# Mutations in a nanobody designed against ribosomal protein eL18

Target, large ribosomal subunit protein eL18 of Nanoarchaeum equitans: MVKPTGPTDVNVRKLIRQLEKTKRPIFKYIAELLSKPKRRKKHFVVNLWKIEKHSNDGDTIIVPGKVLGSGELTKDVKVVALSFSQTALEKLKDKAIYLENFVEQAKDKKLPNTKILI

Starting nanobody (VHH): QVQLQESGGGLVQPGGSLRLSCAASGFTVSTYNVGWVRQAPGEGREWVSAIDSFDGDTYYADSVKGRFTIARDNVKNTLYLLMDSLKSDDTAVYYCARLRQGRRSGGWDIYYWGQGTQVTVSS

Co-folded model of the target and the binder:
Amino acid sequence: MVKPTGPTDVNVRKLIRQLEKTKRPIFKYIAELLSKPKRRKKHFVVNLWKIEKHSNDGDTIIVPGKVLGSGELTKDVKVVALSFSQTALEKLKDKAIYLENFVEQAKDKKLPNTKILI
Amino acid sequence: QVQLQESGGGLVQPGGSLRLSCAASGFTVSTYNVGWVRQAPGEGREWVSAIDSFDGDTYYADSVKGRFTIARDNVKNTLYLLMDSLKSDDTAVYYCARLRQGRRSGGWDIYYWGQGTQVTVSS
């Protein structure tokens, strides 16, 4: 791949390095998913209805891409993603966590009930 | 419904101390990022301190580091701000709030705040 596209590609590269530095399998796997070519990133666009369908109360759901605001999320979950649409942020409020912040907070901690959703 | 009730504000001399309290209902303070924001007259709201929902790590704005201490009592579902070495620049309405950490080492986005409590540092 020659270049990632989009306004955050430098920051995505920094995040990939940050994830790899943790030496943890879950974060290394997320780094691999984020490293995929731009044309394959469509697999990592997830709406709220899908999160609702595949989560349980208390889960941490990691989307290695963008979360969109279609549907509802009534479950008590934390949603971690690279980015969120404005509609998703409005519906999720403080349940939305940027992946770069999550990695820093959780790199040395246990991750119970944590799932990757694509 | 989410409710936050601040108390403990008042008039204090420079160098003095105050302890603010925030009683929360409708949610458990340990499961969300919570903290304090303030608004001085004619200014926007400025985050002051936060405690995260993960391990309870604490965060402070540069303007208050070393002077303010945030604490959380999970049994009473209450958040505190201990303010020491108060300065006139600390005069503001203080709000307790639910917060979302912004991208990068930025501030915090503010959600669900109370009516506030006035802190006035005279002279």

In the starting model, the binder's CDR2 lay against target F102, Q105 and A106 on a helix, and reached target K78 and K109. CDR3 covered the target loop bearing K93 and D94 and extended to target Y98, E100 and N101, while CDR1 also met target D94.

All structures and outcomes were computed, and none was measured. Each design was compared with the baseline, the best sequence up to that point. Residues are numbered sequentially along each chain, not by an antibody scheme, and belong to the binder unless marked as the target's.

## 1. F54I and R100W

Following F54I and R100W, the nanobody was predicted to bind more weakly than the starting sequence, which remained the baseline. F54 in CDR2 had rested against target F102, Q105 and A106. R100 in CDR3 had hydrogen-bonded to the backbone of target K93 and lain along target D94 and A96. The mutant could not be placed reliably, and the effects of the two mutations could not be separated.

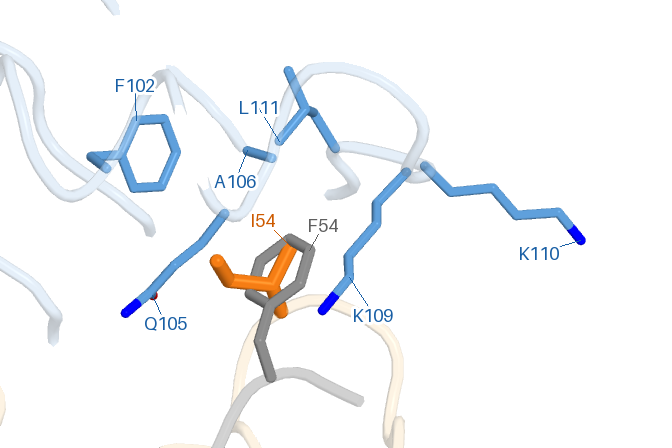
F54I beside target F102, Q105 and A106, with the old side chain in gray, the new one in orange and target residues in blue. Here and below, any dashes link polar atoms that lie close in one sampled model; the text counts only contacts that most of the models share.

## 2. Q101T

Predicted binding worsened with Q101T, and the mutation was dropped. Q101 in CDR3 had hydrogen-bonded to target Q105 and engaged target N101 through packing and a backbone hydrogen bond. The shorter, branched threonine may have fitted this helix less well, although the mutant's position was too uncertain to show how.

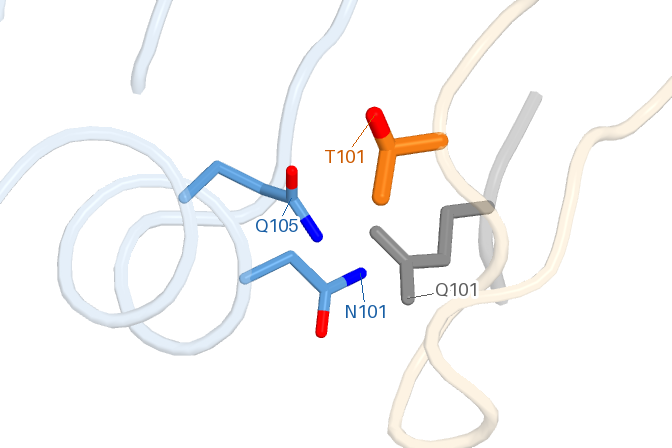
Q101T with target N101 and Q105.

## 3. F54Q

The F54Q design was predicted, with some doubt, to bind more loosely than the baseline and was not kept. Glutamine put a polar amide where the phenyl ring had covered target F102, Q105 and A106. No dependable complex emerged, but a preference for a hydrophobic side chain would be consistent with this largely nonpolar patch.

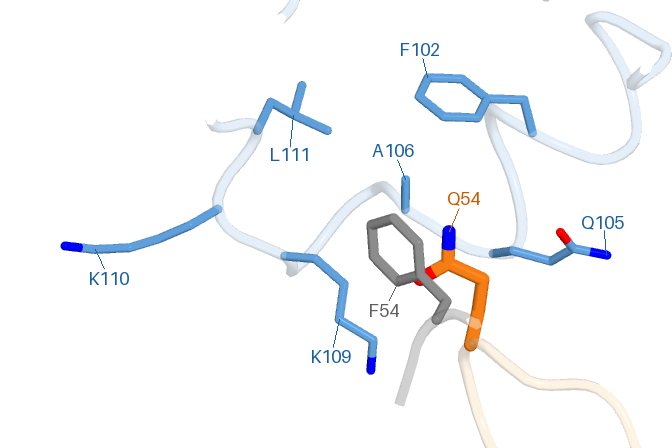
F54Q near target F102, Q105, A106 and K109.

## 4. Y111E

In the Y111E design, modelled recognition of the target was poorer, so the baseline stood. Y111 in CDR3 had leaned on target K93 and D94, whereas the mutant had no well-defined binding mode. Although glutamate could in principle pair with the lysine, repulsion from the adjacent aspartate and loss of nonpolar surface may have mattered more.

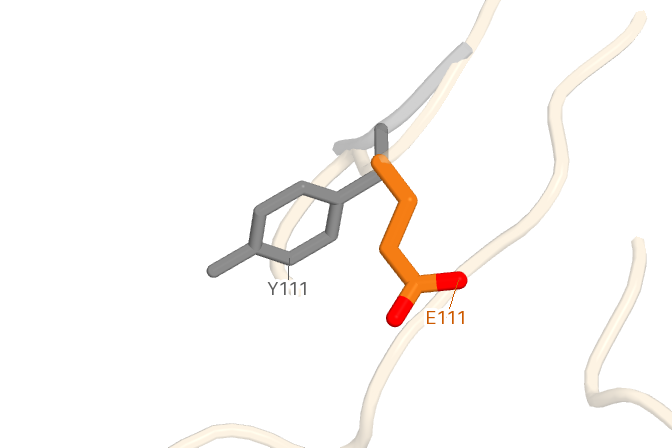
Y111E, with the old binder laid onto the new pose and no target residue close enough to draw.

## 5. D55N

With D55N, predicted affinity was higher, and this design became the baseline. D55 in CDR2 had packed against target K109 and formed a salt bridge with it. N55 only grazed target Q105 and K109, while neighbouring F54 gained contact with target I97. That added packing, or the lower cost of removing water from a neutral amide, may have outweighed the lost salt bridge.

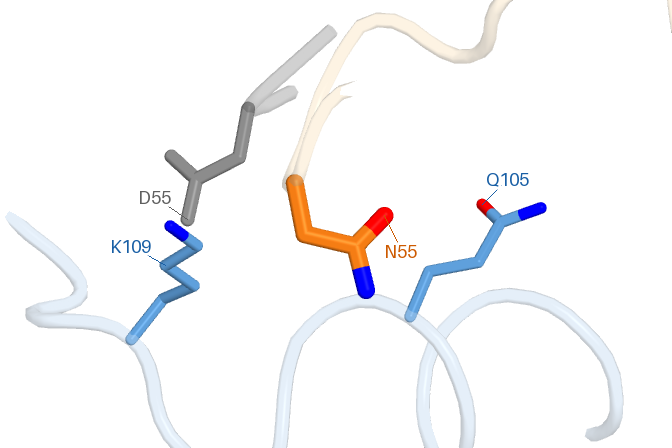
D55N with target Q105 and K109.

## 6. R104H

Following R104H, the nanobody was expected to bind about as strongly as before, and arginine was retained. R104 in CDR3 had contacted target N11 and E100, making a salt bridge and a backbone hydrogen bond with the latter. Histidine merely brushed target E100 and N101. Gains elsewhere may have compensated: Y32 met target D76, D57 formed a salt bridge with target K109, and R103 packed against target E100.

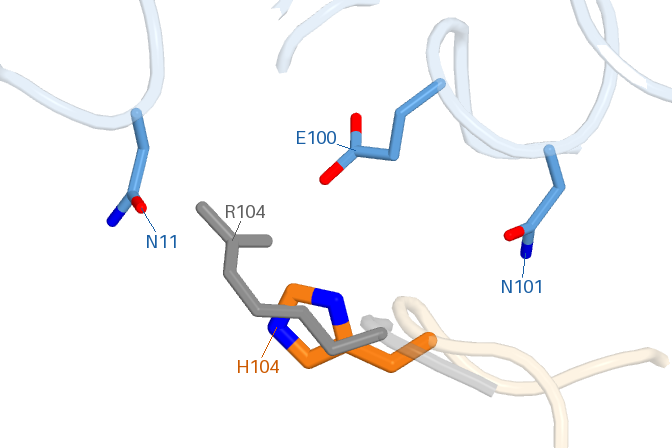
R104H with target N11, E100 and N101.

## 7. Y111D

Computed binding worsened greatly with Y111D, which was discarded. The tyrosine that had covered target K93 and D94 was gone, and the complex could not be modelled with confidence. Together with Y111E, this suggested that a carboxylate is poorly tolerated near target D94. The shorter aspartate also offers even less surface for packing than glutamate.

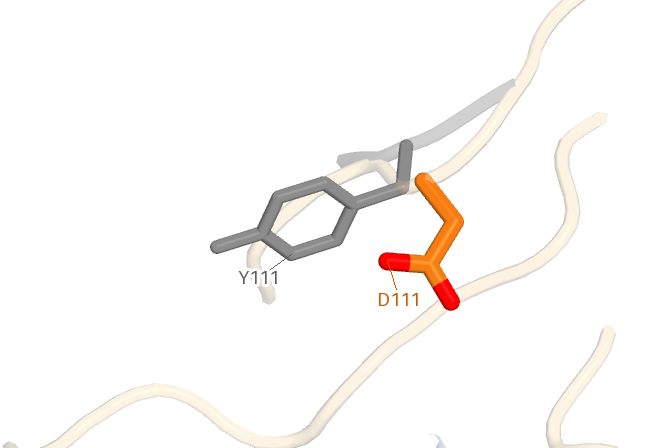
Y111D, with the old binder superposed on the new pose and no target residue within drawing range.

## 8. R103Y

The R103Y design was predicted to be a looser binder than the baseline and was set aside. R103 in CDR3 had formed a salt bridge with target E100, hydrogen-bonded to the backbone of target L82 and rested on target Y98. Tyrosine preserved only the last of these. Elsewhere, T31 gained a backbone hydrogen bond to target K78, and R98 lost its packing against target D94. Either the missing polar contacts or the bulk of the ring could have been responsible.

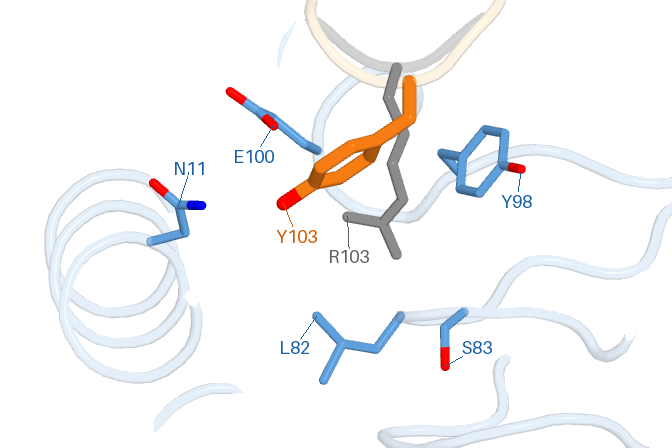
R103Y among target L82, Y98 and E100.

## 9. D52N and F54I

In the design combining D52N and F54I, predicted recognition improved, and both CDR2 mutations joined D55N in the baseline. N52 kept the aspartate's contact with target Q105 and added a hydrogen bond to it, plausibly because an amide can donate as well as accept. I54 still covered target F102, Q105 and A106, but not target I97.

T31 gained a backbone hydrogen bond to target K78, N55 settled against target Q105 and R103 against target E100, while Q101 stopped packing against target N101. Neither mutation was tested alone, so the gain belonged to the pair.

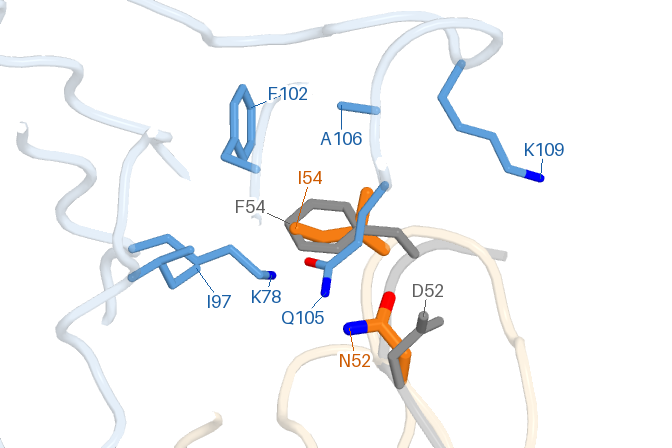
D52N and F54I with target K78, I97, F102, Q105 and A106.

## 10. N55Q

With N55Q, computed affinity was lower than the baseline's, and asparagine stayed. N55 had contacted target Q105, and the longer glutamine reached target K109 as well. New contacts also appeared elsewhere, including a backbone hydrogen bond from I54 to target K109. However, N52 lost its hydrogen bond to target Q105, and Y112 came away from target K93. The extra methylene may have disturbed more valuable interactions than it added.

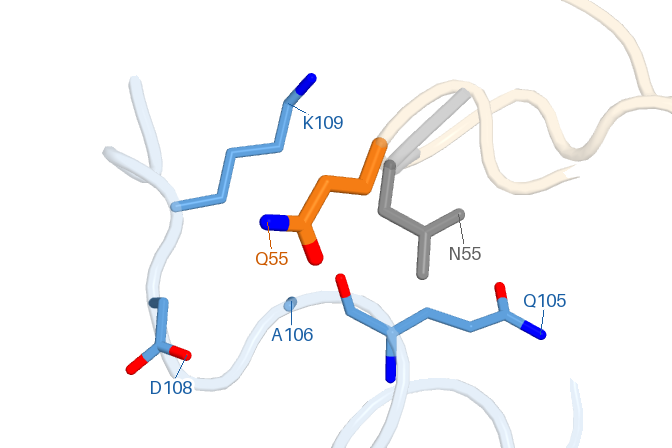
N55Q near target Q105, A106, D108 and K109.

## 11. R103S

Following R103S, predicted binding was about as strong as before, and the baseline was unchanged. Serine still touched target Y98 but gave up the hydrogen bond to the backbone of target L82 and both the salt bridge and packing with target E100. R104 gained packing against that glutamate, perhaps in compensation. The arginine's polar contacts thus appeared dispensable here, which made ring bulk the likelier difficulty with R103Y.

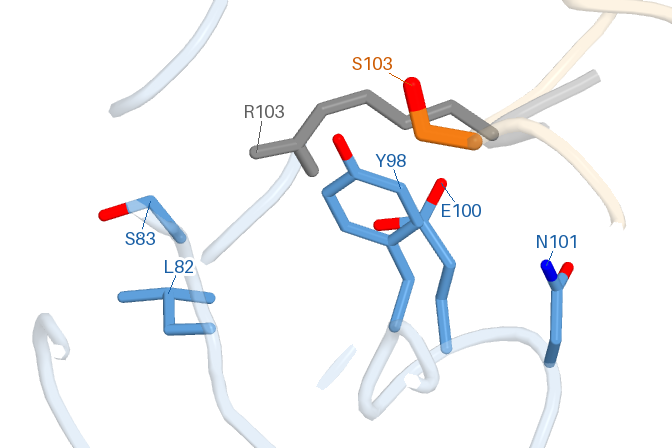
R103S with target L82, Y98 and E100.

## 12. V29F

Predicted binding improved with V29F, which was carried into the baseline. Neither valine nor phenylalanine at this CDR1 position made a persistent contact with the target. The adjacent T28, however, now packed against target D76 and hydrogen-bonded to it through both backbone and side chain. The effect was probably indirect, with the larger residue shaping CDR1 so that its neighbour could reach the aspartate.

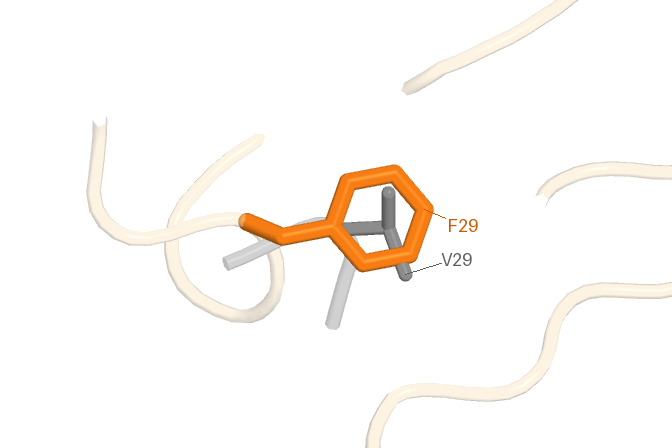
V29F, with the old binder overlaid on the new pose and no target residue near enough to show.

## 13. F27Y and I54F

The design carrying F27Y and I54F was predicted to bind far more loosely than the baseline, and neither mutation was kept. F27 had only skimmed target D76, whereas Y27 lay against target D57, G58 and D76. F54 kept the isoleucine's contacts with target K78, F102 and A106, but exchanged target Q105 for target K109 and L111.

Although S30 and T31 gained contacts, T28 lost its hydrogen bonds and packing with target D76. The rearrangement of either CDR1 or CDR2 could have caused the decline.

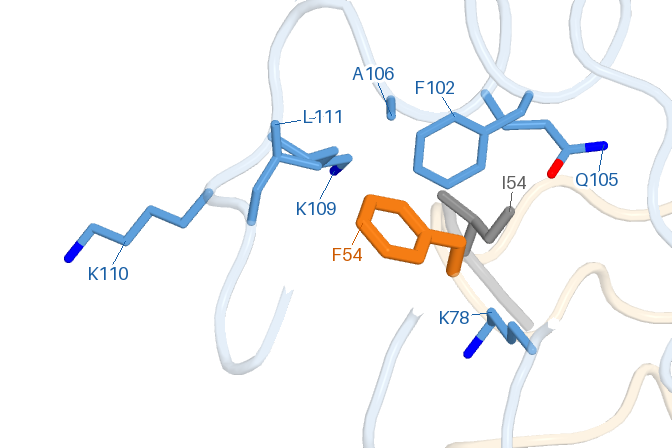
I54F with target K78, F102, Q105, A106, K109 and L111.

## 14. L99G

In the L99G design, modelled recognition roughly equalled that of the baseline, which was retained. Leucine and glycine at this CDR3 position both made only marginal contact with target D94, so the side chain seemed to contribute little. Packing shifted elsewhere: T31 gained target D76 and I54 gained target I97, while N52, R98 and R100 lost packing with target Q105, D94 and A96, respectively.

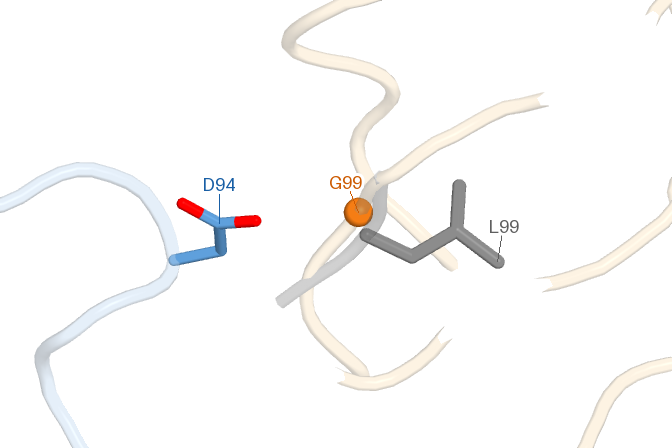
L99G beside target D94.

## 15. T31Y and Y111D

With T31Y and Y111D, predicted affinity was far lower, and both were discarded. T31 in CDR1 had rested on target V77 and made a backbone hydrogen bond to target K78, while Y111 had covered target K93 and D94. The mutant yielded no trustworthy binding geometry. Given its earlier effect alone, Y111D may have sufficed for the loss, leaving the effect of T31Y unknown.

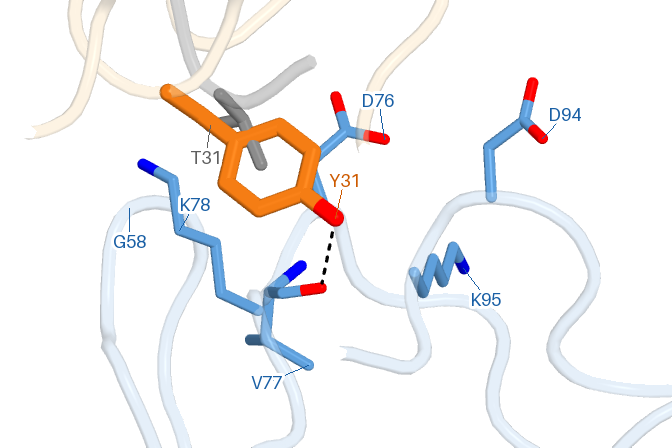
T31Y near target D76, V77 and K78.

## 16. R100A and Q101Y

Following R100A and Q101Y, the nanobody was predicted to bind about as strongly as before, and the pair was not adopted. A100 kept contact with target D94 but lacked the arginine's reach to target A96 and its hydrogen bond to the backbone of target K93. Y101 lost the glutamine's hydrogen bond to target Q105 and found no stable partner.

S53 gained a hydrogen bond to target K78, while N52, N55 and R98 lost packing. The contacts did not explain why so many losses were tolerated when Q101T had not been.

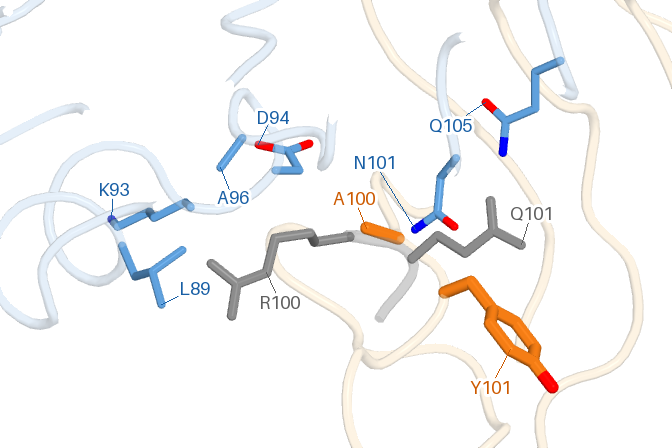
R100A and Q101Y with target K93, D94, A96, N101 and Q105.

## 17. Y111V

Computed binding held about steady with Y111V, and tyrosine remained in the baseline. Valine sat against target K93 and D94, as the ring had. T31 gained contacts with target D76, while N52 and R98 lost some packing and R100 lost its hydrogen bond to the backbone of target K93. Set beside the acidic replacements, this suggested that position 111 needed an uncharged packing surface, though not necessarily an aromatic one.

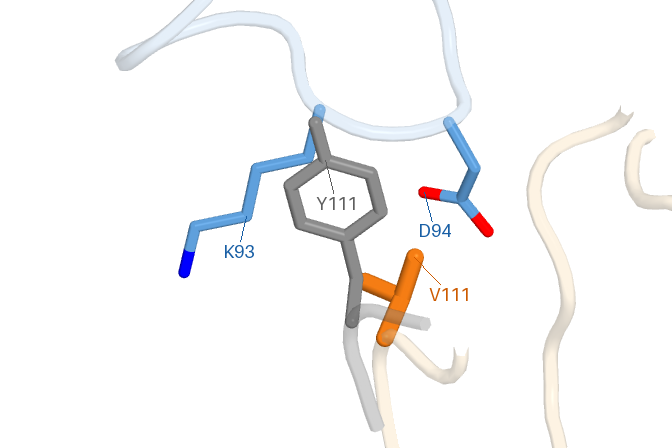
Y111V with target K93 and D94.

## 18. Y32R

The Y32R design was predicted to bind slightly more loosely than the baseline and was not retained. Y32 in CDR1 had hydrogen-bonded to target D76 and packed against target D76, D94 and K95, spanning two loops. Arginine instead formed a salt bridge with target D76 and a hydrogen bond to the backbone of target V77.

R100 and R104 gained contacts with target L89 and N11, respectively, but T28 lost its hold on target D76. The new interactions apparently fell just short of replacing those of the ring and T28.

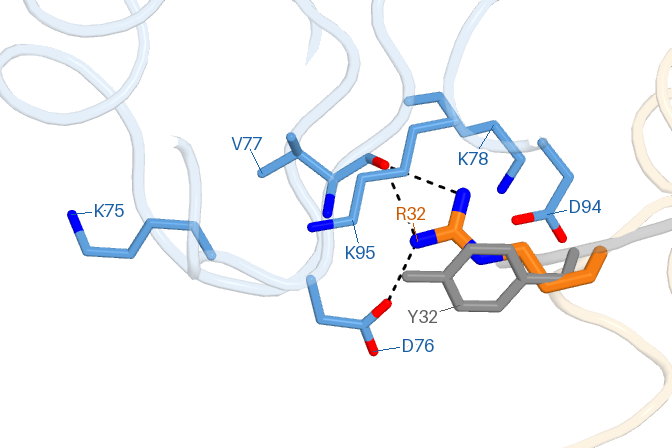
Y32R among target D76, V77, D94 and K95.

## 19. R103Y and Y111V

In the design combining R103Y and Y111V, predicted recognition was poorer, and the baseline stood. Y103 packed against target Y98 and E100 and hydrogen-bonded to the latter, but lacked the arginine's salt bridge and its bond to the backbone of target L82. V111 maintained contact with target K93 and D94. R100 gained contacts with target L89 and K93, while T28 disengaged from target D76. Because Y111V alone had been neutral on this baseline, R103Y was the more likely cause.

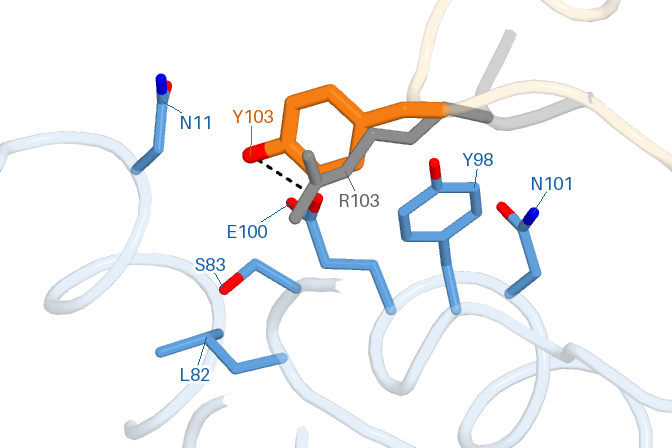
R103Y with target L82, Y98, E100 and N101.

## The best design and what the target favors

Design 12 ranked best overall. It carried V29F, D52N, F54I and D55N, had a confidently modelled interface, and was predicted to bind far better than the starting nanobody.

Final sequence: QVQLQESGGGLVQPGGSLRLSCAASGFTFSTYNVGWVRQAPGEGREWVSAINSINGDTYYADSVKGRFTIARDNVKNTLYLLMDSLKSDDTAVYYCARLRQGRRSGGWDIYYWGQGTQVTVSS

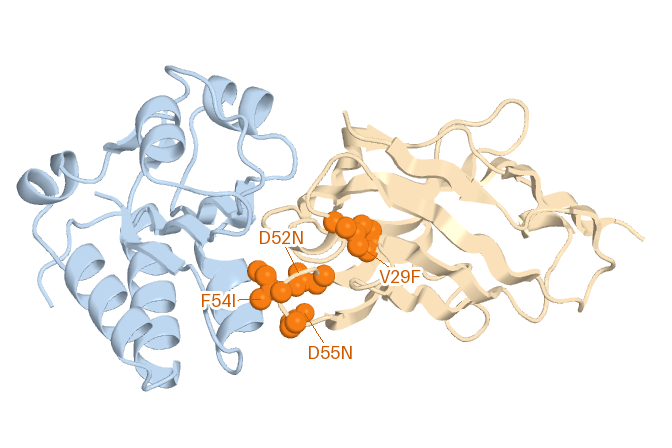
The whole final complex, with the target in pale blue, the binder in pale orange and side chains that differ from the start as orange spheres.

In CDR1, the predictions favored T28 and Y32 hydrogen-bonding to target D76, T31 lying along target V77 and K78, and phenylalanine at 29, apparently as indirect support. In CDR2, they favored a hydrophobic residue at 54 over target F102 and A106, flanked by short neutral amides at 52 and 55 against target Q105. Isoleucine served at 54 in combination with N52. In CDR3, R98, R100, Y111 and Y112 surrounded target K93 and D94, and position 111 called for an uncharged packing residue such as tyrosine or valine. Position 103 accepted arginine or serine, and L99G, R104H and the R100A and Q101Y pair made little difference.

The predictions argued most strongly against an acidic residue at 111, and also against tyrosine at 103, threonine at 101, glutamine at 55 and probably at 54, and F27Y combined with I54F. Added contacts or salt bridges did not by themselves improve predicted binding, and every design that broke the contacts between T28 and target D76 fared worse.